# Editing a minibinder against a bacterial mismatch-specific DNA glycosylase

The binder covers a patch of helices and loops on a bacterial mismatch-specific DNA glycosylase. A loop of glycines and proline runs through this surface, with a lysine- and arginine-bearing helix to one side and a tyrosine-bearing helix and leucine-rich loop to the other.

Target sequence: MLDDILDHHLNIVFCGTAAGAVSAKRNQYYAGPGNKFWPTLYKIGLTPRLLSPSEYRSVGQYGIGLTDVVKGQSGSDADIDFKSSNPQVLREKMLHYQPKILAFNGKKSAQVFLGKTRIALGLQTDMIGKTQLVVLPSTSGAANGFWQESTWFELAGLLDI

Starting binder, 93 residues: QKYTQEELLMIAFDFMGLVPDLQKEIEKLINSDDFSEKEAEKMAKKYYKIVKKYAKKSLTKSKSQRKKAKILLSLEEKEGIELMKAYLKFYFN

The predicted pose of the binder on its target:
């Protein structure tokens, strides 16, 4: 199970649904082959260099945090029991740390967290205190056919990069 | 200098993402307990051949994809194999 990377004064926290199978086995965020998370952070300017999944603990020095809606389970969305999840836990974490942005890596994590069946990509009207919510296309290899790099660049614009 | 290692790696990520069966193969490999230099060399040679095939297909695509394809195809074989080794190392580090 992957521990959260959370602290005060973060610019952005990325939130997936749950750790993928490879990520859980290696105990590294977004470690699955074909996942575009780390290359995309570099490409849009959130990290000064390309970080490998093994370097995930260092993201805090760049103002970045990592979490998932569902902790204690792993795999694809089809493998996850969402009825046992408690989105309020994540909400309390965000109220405590108050990052500038909570960014969902994929619509599913946002749908589960917000309790919505339909959700648009981009900046949301919902907030957690002062924390803005953003929904991003998933970096998972399974979502390659629907990848929208432009939404990730728009995120960088919200962070004034 | 034409391109940094990081720039080349970003191009490699784009093309390797087009090959779903390859991602499953890499997944099995990184879940193994052992990974020798000989196995890395073998896999890098295999992946370089595959990624070149997809780069050639991209020569007729968008201007951006065509540019990336030309960069990848301009590498000498030894350089391309070293790039694939660096790509694999990204997941084994």

All structures and outcomes here were computed, with no binding measurements behind them. A script chose each edit and applied it to the reference, the best design up to that point. Edited residues always belong to the binder.

## Round 1: Tyr91→Ile

Tyr91→Ile, in helix 5, weakened predicted binding. The tyrosine had rested against target Gly32 and Pro33 and hydrogen-bonded to the Gly34 backbone. Isoleucine kept only the Pro33 contact and a main-chain hydrogen bond to target Arg26. A short, branched side chain probably covers this loop less well than a ring.

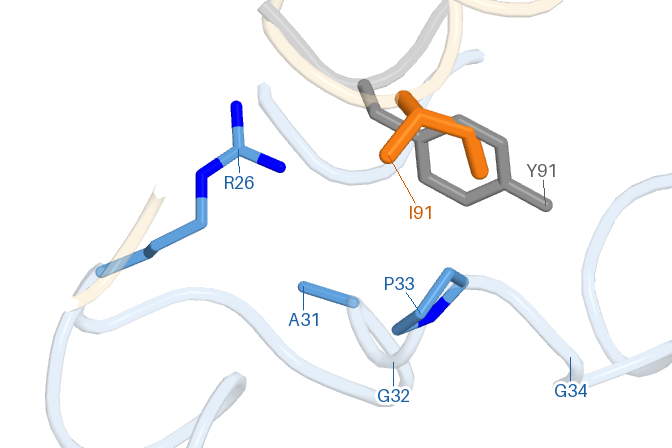
Tyr91→Ile beside target Arg26 and Ala31 through Gly34, with the old side chain gray, the new one orange and target residues blue. The close-ups each come from a single predicted structure, whose polar contacts are dashed; the description keeps to bonds found in a majority of the models.

## Round 2: Asn31→Val

Asn31→Val, in helix 2, brought a large predicted gain and became the reference. Asparagine had grazed target Lys25, and valine only brushed Lys25 and Val22. Nearby, however, binder Asp33 formed a salt bridge with Lys25, while binder Gly17 lost its backbone hydrogen bond to target Asn144. The benefit may therefore have been indirect, through the new charge pair.

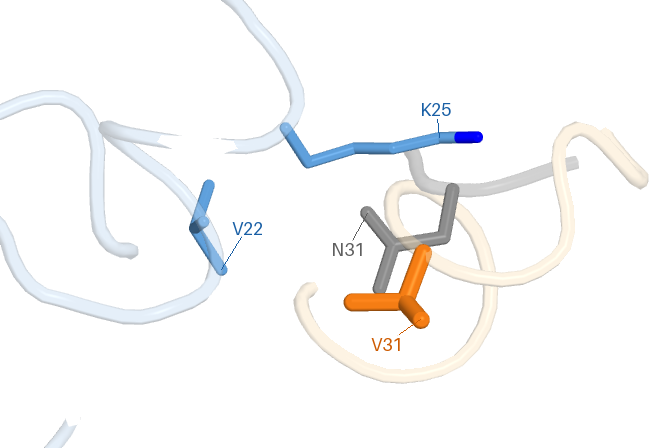
Asn31→Val near target Val22 and Lys25.

## Round 3: Glu6→Ile

With Glu6→Ile, in helix 1, computed binding went down. Glutamate had hydrogen-bonded to target Tyr42 and the Leu50 backbone. Isoleucine touched Pro39 and Tyr42, but its hydrocarbon side chain could make neither bond. Binder Leu9, Met10 and Phe13 also lost or changed partners, suggesting that the glutamate had held the helix in position.

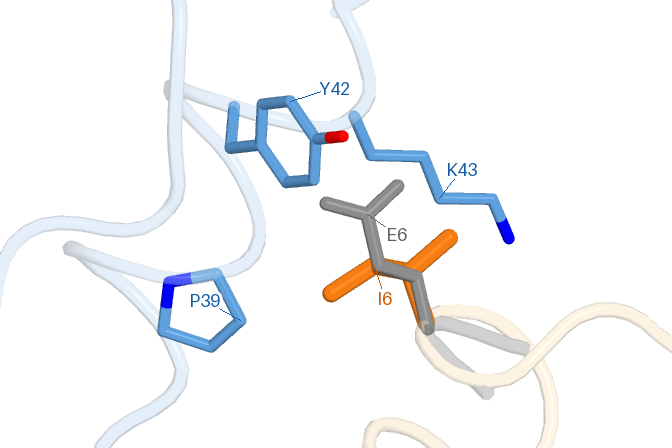
Glu6→Ile near target Pro39, Tyr42 and Lys43, with the old binder laid onto the new pose.

## Round 4: Ile26→Phe

Ile26→Phe, in helix 2, left predicted binding about the same. Both hydrophobic side chains leaned on target Pro33, so the ring seemingly did the same job, despite some shuffling of contacts elsewhere. Ile26 stayed.

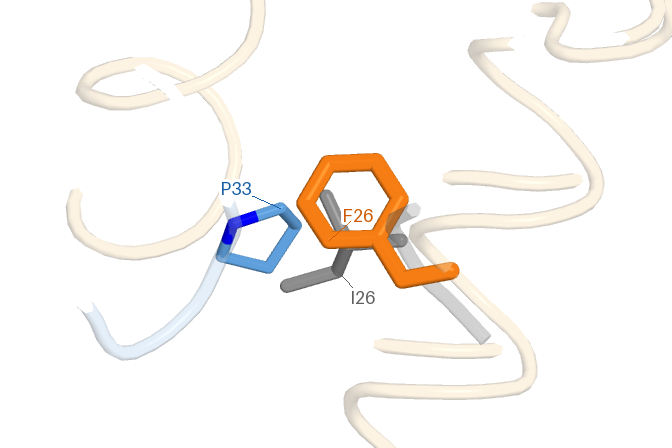
Ile26→Phe beside target Pro33.

## Round 5: Gly17→Asn

Predicted binding was stronger with Gly17→Asn, in helix 1, and this design became the reference. Glycine had only skimmed target Asn144, whereas asparagine reached Lys36. Having a side chain here may have let the helix meet more of the surface.

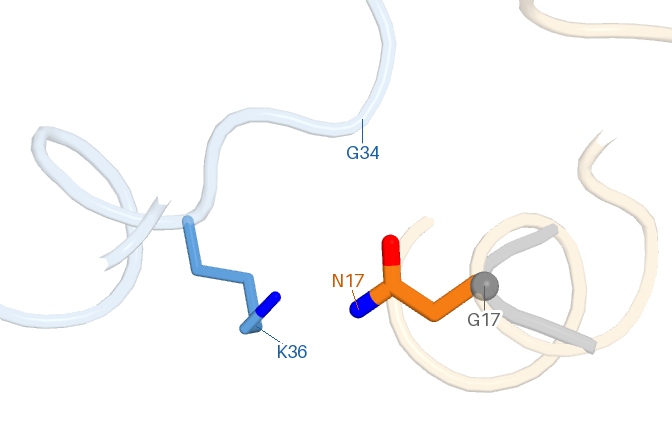
Gly17→Asn near target Gly34 and Lys36.

## Round 6: Val31→Asn

Val31→Asn, restoring the original residue, was predicted to be harmful. Asparagine settled against target Lys25, the salt bridge from binder Asp33 vanished, and binder Asn17 left target Lys36. As in round 2, the bridge accompanied valine, hinting that asparagine competes for the lysine.

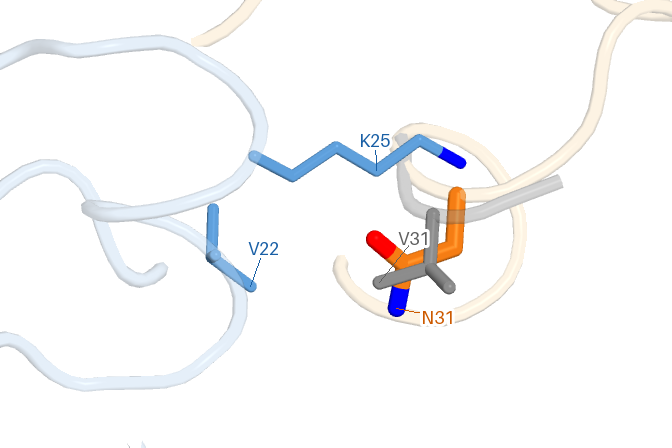
Val31→Asn near target Val22 and Lys25.

## Round 7: Lys68→Ser

Computed binding held steady with Lys68→Ser, in helix 4. The lysine had sat near target Lys43, a pairing of like charges, and serine made no lasting contact. Any repulsion was perhaps mild, or its relief was offset by binder Asn17 leaving target Lys36. Lys68 stayed.

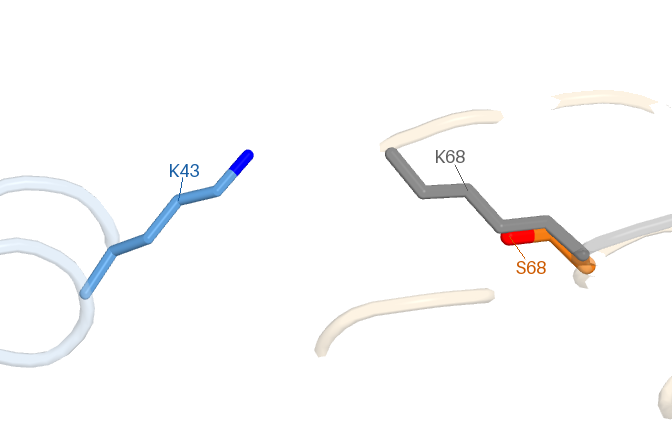
Lys68→Ser near target Lys43.

## Round 8: Tyr91→Val

Tyr91→Val gave a predicted loss. Like isoleucine, valine kept target Pro33 and the main-chain bond to Arg26 but gave up Gly32. Binder Gln23 traded its Pro33 contact for a hydrogen bond to the target's Gly34 backbone. Again, a small aliphatic group seemed to cover too little of the loop.

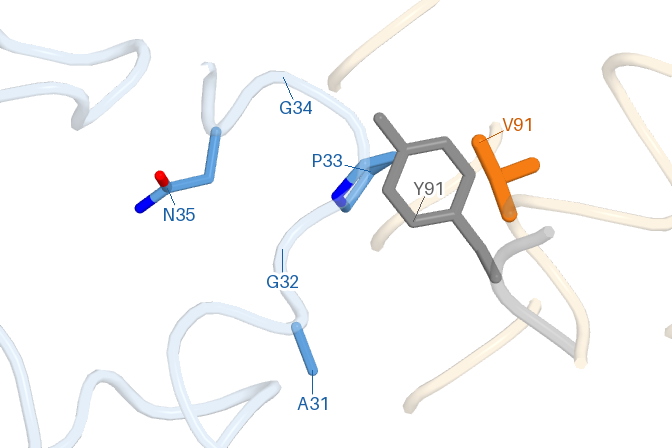
Tyr91→Val beside target Ala31 through Asn35.

## Round 9: Phe13→Tyr

The design with Phe13→Tyr, in helix 1, was expected to be a weaker binder. Either ring touched target Pro39, and binder Asn17 lost target Lys36, as it had harmlessly in round 7. These contacts do not explain the drop, though the added hydroxyl may have lacked a partner.

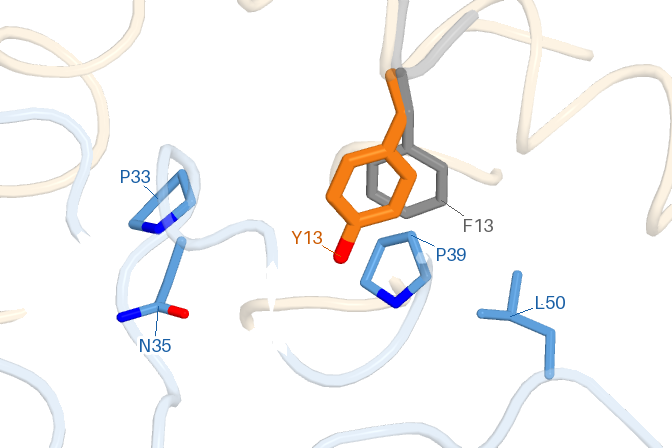
Phe13→Tyr among target Pro33, Asn35, Pro39 and Leu50.

## Round 10: Glu27→Val

Glu27→Val, in helix 2, was predicted to be harmless but no improvement, and was not kept. Valine met target Val22 and Pro33 just as glutamate had. Both partners are nonpolar, so glutamate's carbon stem probably mattered more than its charge.

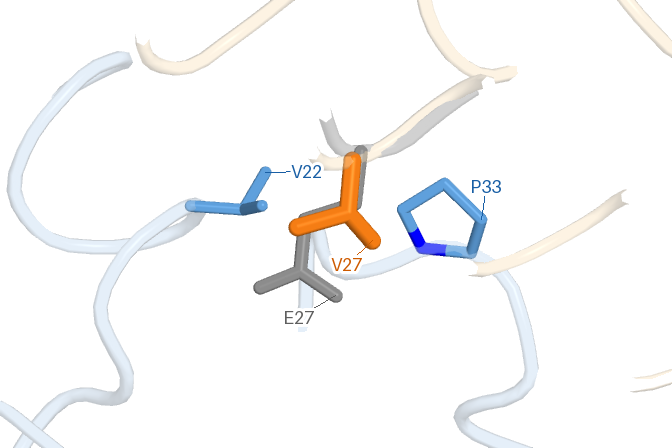
Glu27→Val beside target Val22 and Pro33.

## Round 11: Tyr91→Trp

Computed binding went up with Tyr91→Trp, which became the reference. Tryptophan retained the contacts with target Arg26, Gly32 and Pro33, and extended to Ala31, Gly34, Asn35 and Pro53. Glycines leave backbone exposed, which likely suits a broad, flat ring and would also explain why isoleucine and valine fared worse. The gain came even though binder Asn17 slipped off target Lys36.

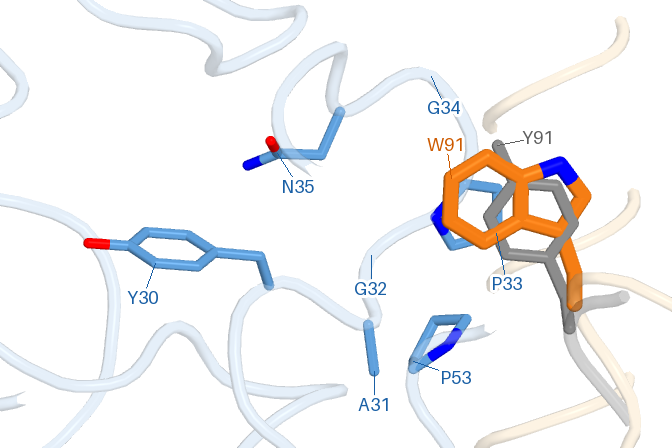
Tyr91→Trp beside target Tyr30 through Asn35 and Pro53.

## Round 12: Gln23→Met

Gln23→Met, in helix 2, made little difference to predicted binding. Methionine lay against target Pro33 and Gly34 as glutamine had, without the hydrogen bond to the Gly34 backbone. Filling the space apparently sufficed. Gln23 stayed.

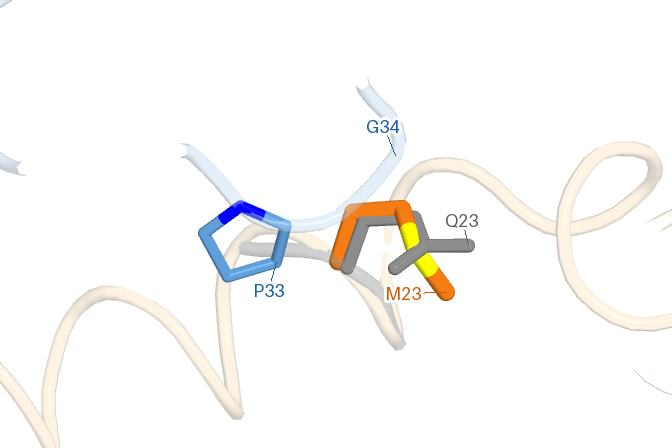
Gln23→Met beside target Pro33 and Gly34.

## Round 13: Glu6→Asp

Predicted binding was essentially unchanged by Glu6→Asp, so glutamate remained. The shorter acid lost the contact with target Arg49 and the hydrogen bond to Tyr42, but still touched Tyr42 and Leu50 and bonded to the Leu50 backbone. Isoleucine had lacked that backbone bond, which suggests it was the more important one.

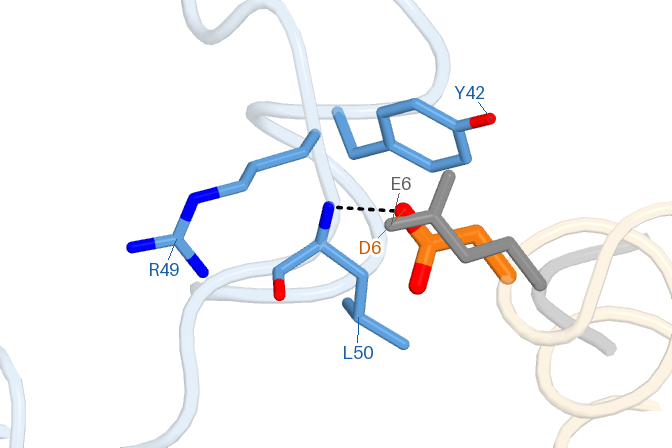
Glu6→Asp near target Tyr42, Arg49 and Leu50.

## Round 14: Asp33→Glu

Asp33→Glu, in a binder loop, produced neither a predicted gain nor a loss. Both acids formed the salt bridge with target Lys25, whose flexible side chain can presumably accommodate either length. Asp33 was retained.

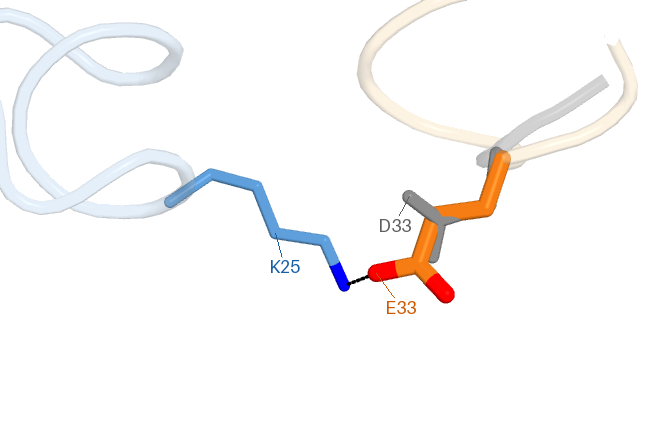
Asp33→Glu beside target Lys25.

## Round 15: Ile30→Tyr

Ile30→Tyr, in helix 2, lowered computed binding. Isoleucine had nestled among target Val22, Arg26 and Pro33, while tyrosine found no consistent partner. Binder Phe92 and Asn93 also lost backbone hydrogen bonds to target Arg26 and Gln28, respectively. The ring was probably too bulky for this niche.

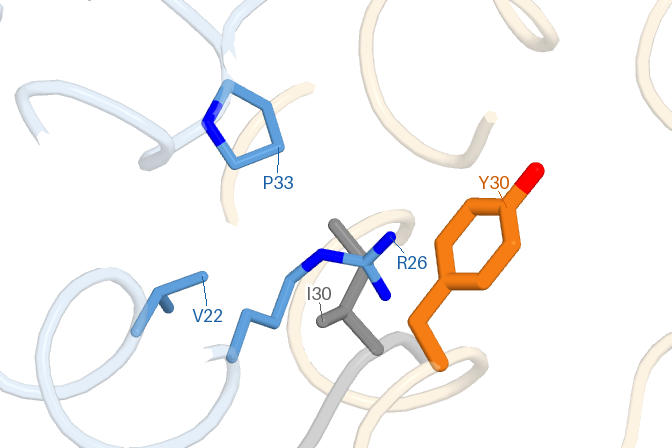
Ile30→Tyr near target Val22, Arg26 and Pro33.

## Round 16: Phe90→Val

A predicted loss followed Phe90→Val, in helix 5. Phenylalanine had stretched along target Leu50, Leu51, Ser52 and Pro53, but valine reached only Ser52. It likely left much of this hydrophobic loop uncovered.

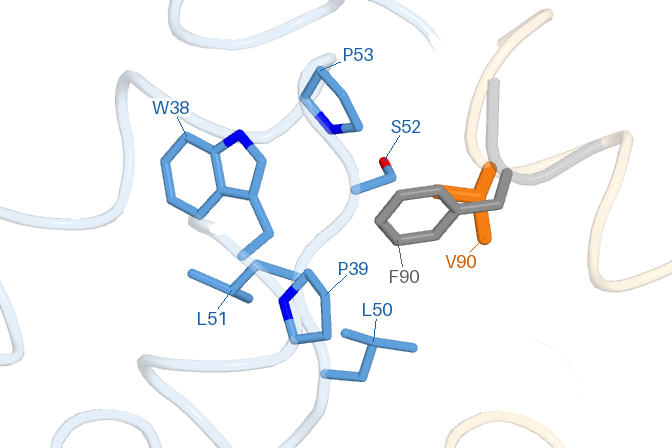
Phe90→Val near target Trp38, Pro39 and Leu50 through Pro53.

## Round 17: Phe92→Trp

Phe92→Trp, in helix 5, left computed binding roughly level and was not kept. Both residues hydrogen-bonded to target Arg26 through their main chain, which probably explains why the choice of ring mattered little.

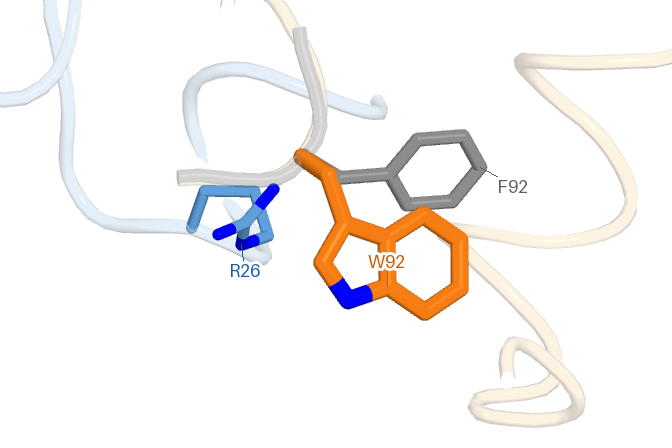
Phe92→Trp beside target Arg26.

## The final design

The best design came from round 11 and carried Gly17→Asn/Asn31→Val/Tyr91→Trp. Its interface was confidently modelled, and its predicted binding was far stronger than the starting design's.

Final sequence: QKYTQEELLMIAFDFMNLVPDLQKEIEKLIVSDDFSEKEAEKMAKKYYKIVKKYAKKSLTKSKSQRKKAKILLSLEEKEGIELMKAYLKFWFN

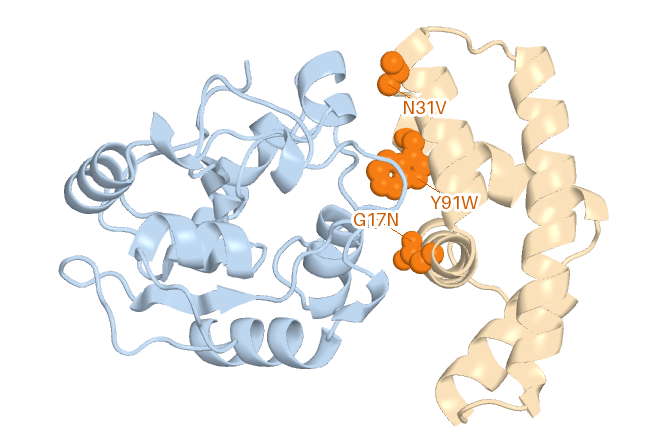
The final complex, with the target pale blue, the binder pale orange and side chains that differ from the start as orange spheres.

## What this target wants from a binder

The predictions favor aromatic rings on the target's loops: tryptophan at binder position 91 across Ala31 through Asn35, and phenylalanine at 90 along Leu50 through Pro53. Small branched side chains are best avoided at both. Binder position 30 instead preferred compact isoleucine to tyrosine beside target Val22, Arg26 and Pro33, and position 13 preferred phenylalanine to tyrosine at target Pro39.

They also favor an acid over isoleucine at binder position 6, where it can hydrogen-bond to the target's Leu50 backbone. Either acid at 33 paired with target Lys25, a bridge seen with valine, but not asparagine, at 31. Asparagine was predicted to be helpful at 17, although its contact with target Lys36 did not persist, leaving the reason uncertain.

Binder positions 23, 26, 27, 68 and 92 each tolerated the substitution tried, with no clear predicted benefit.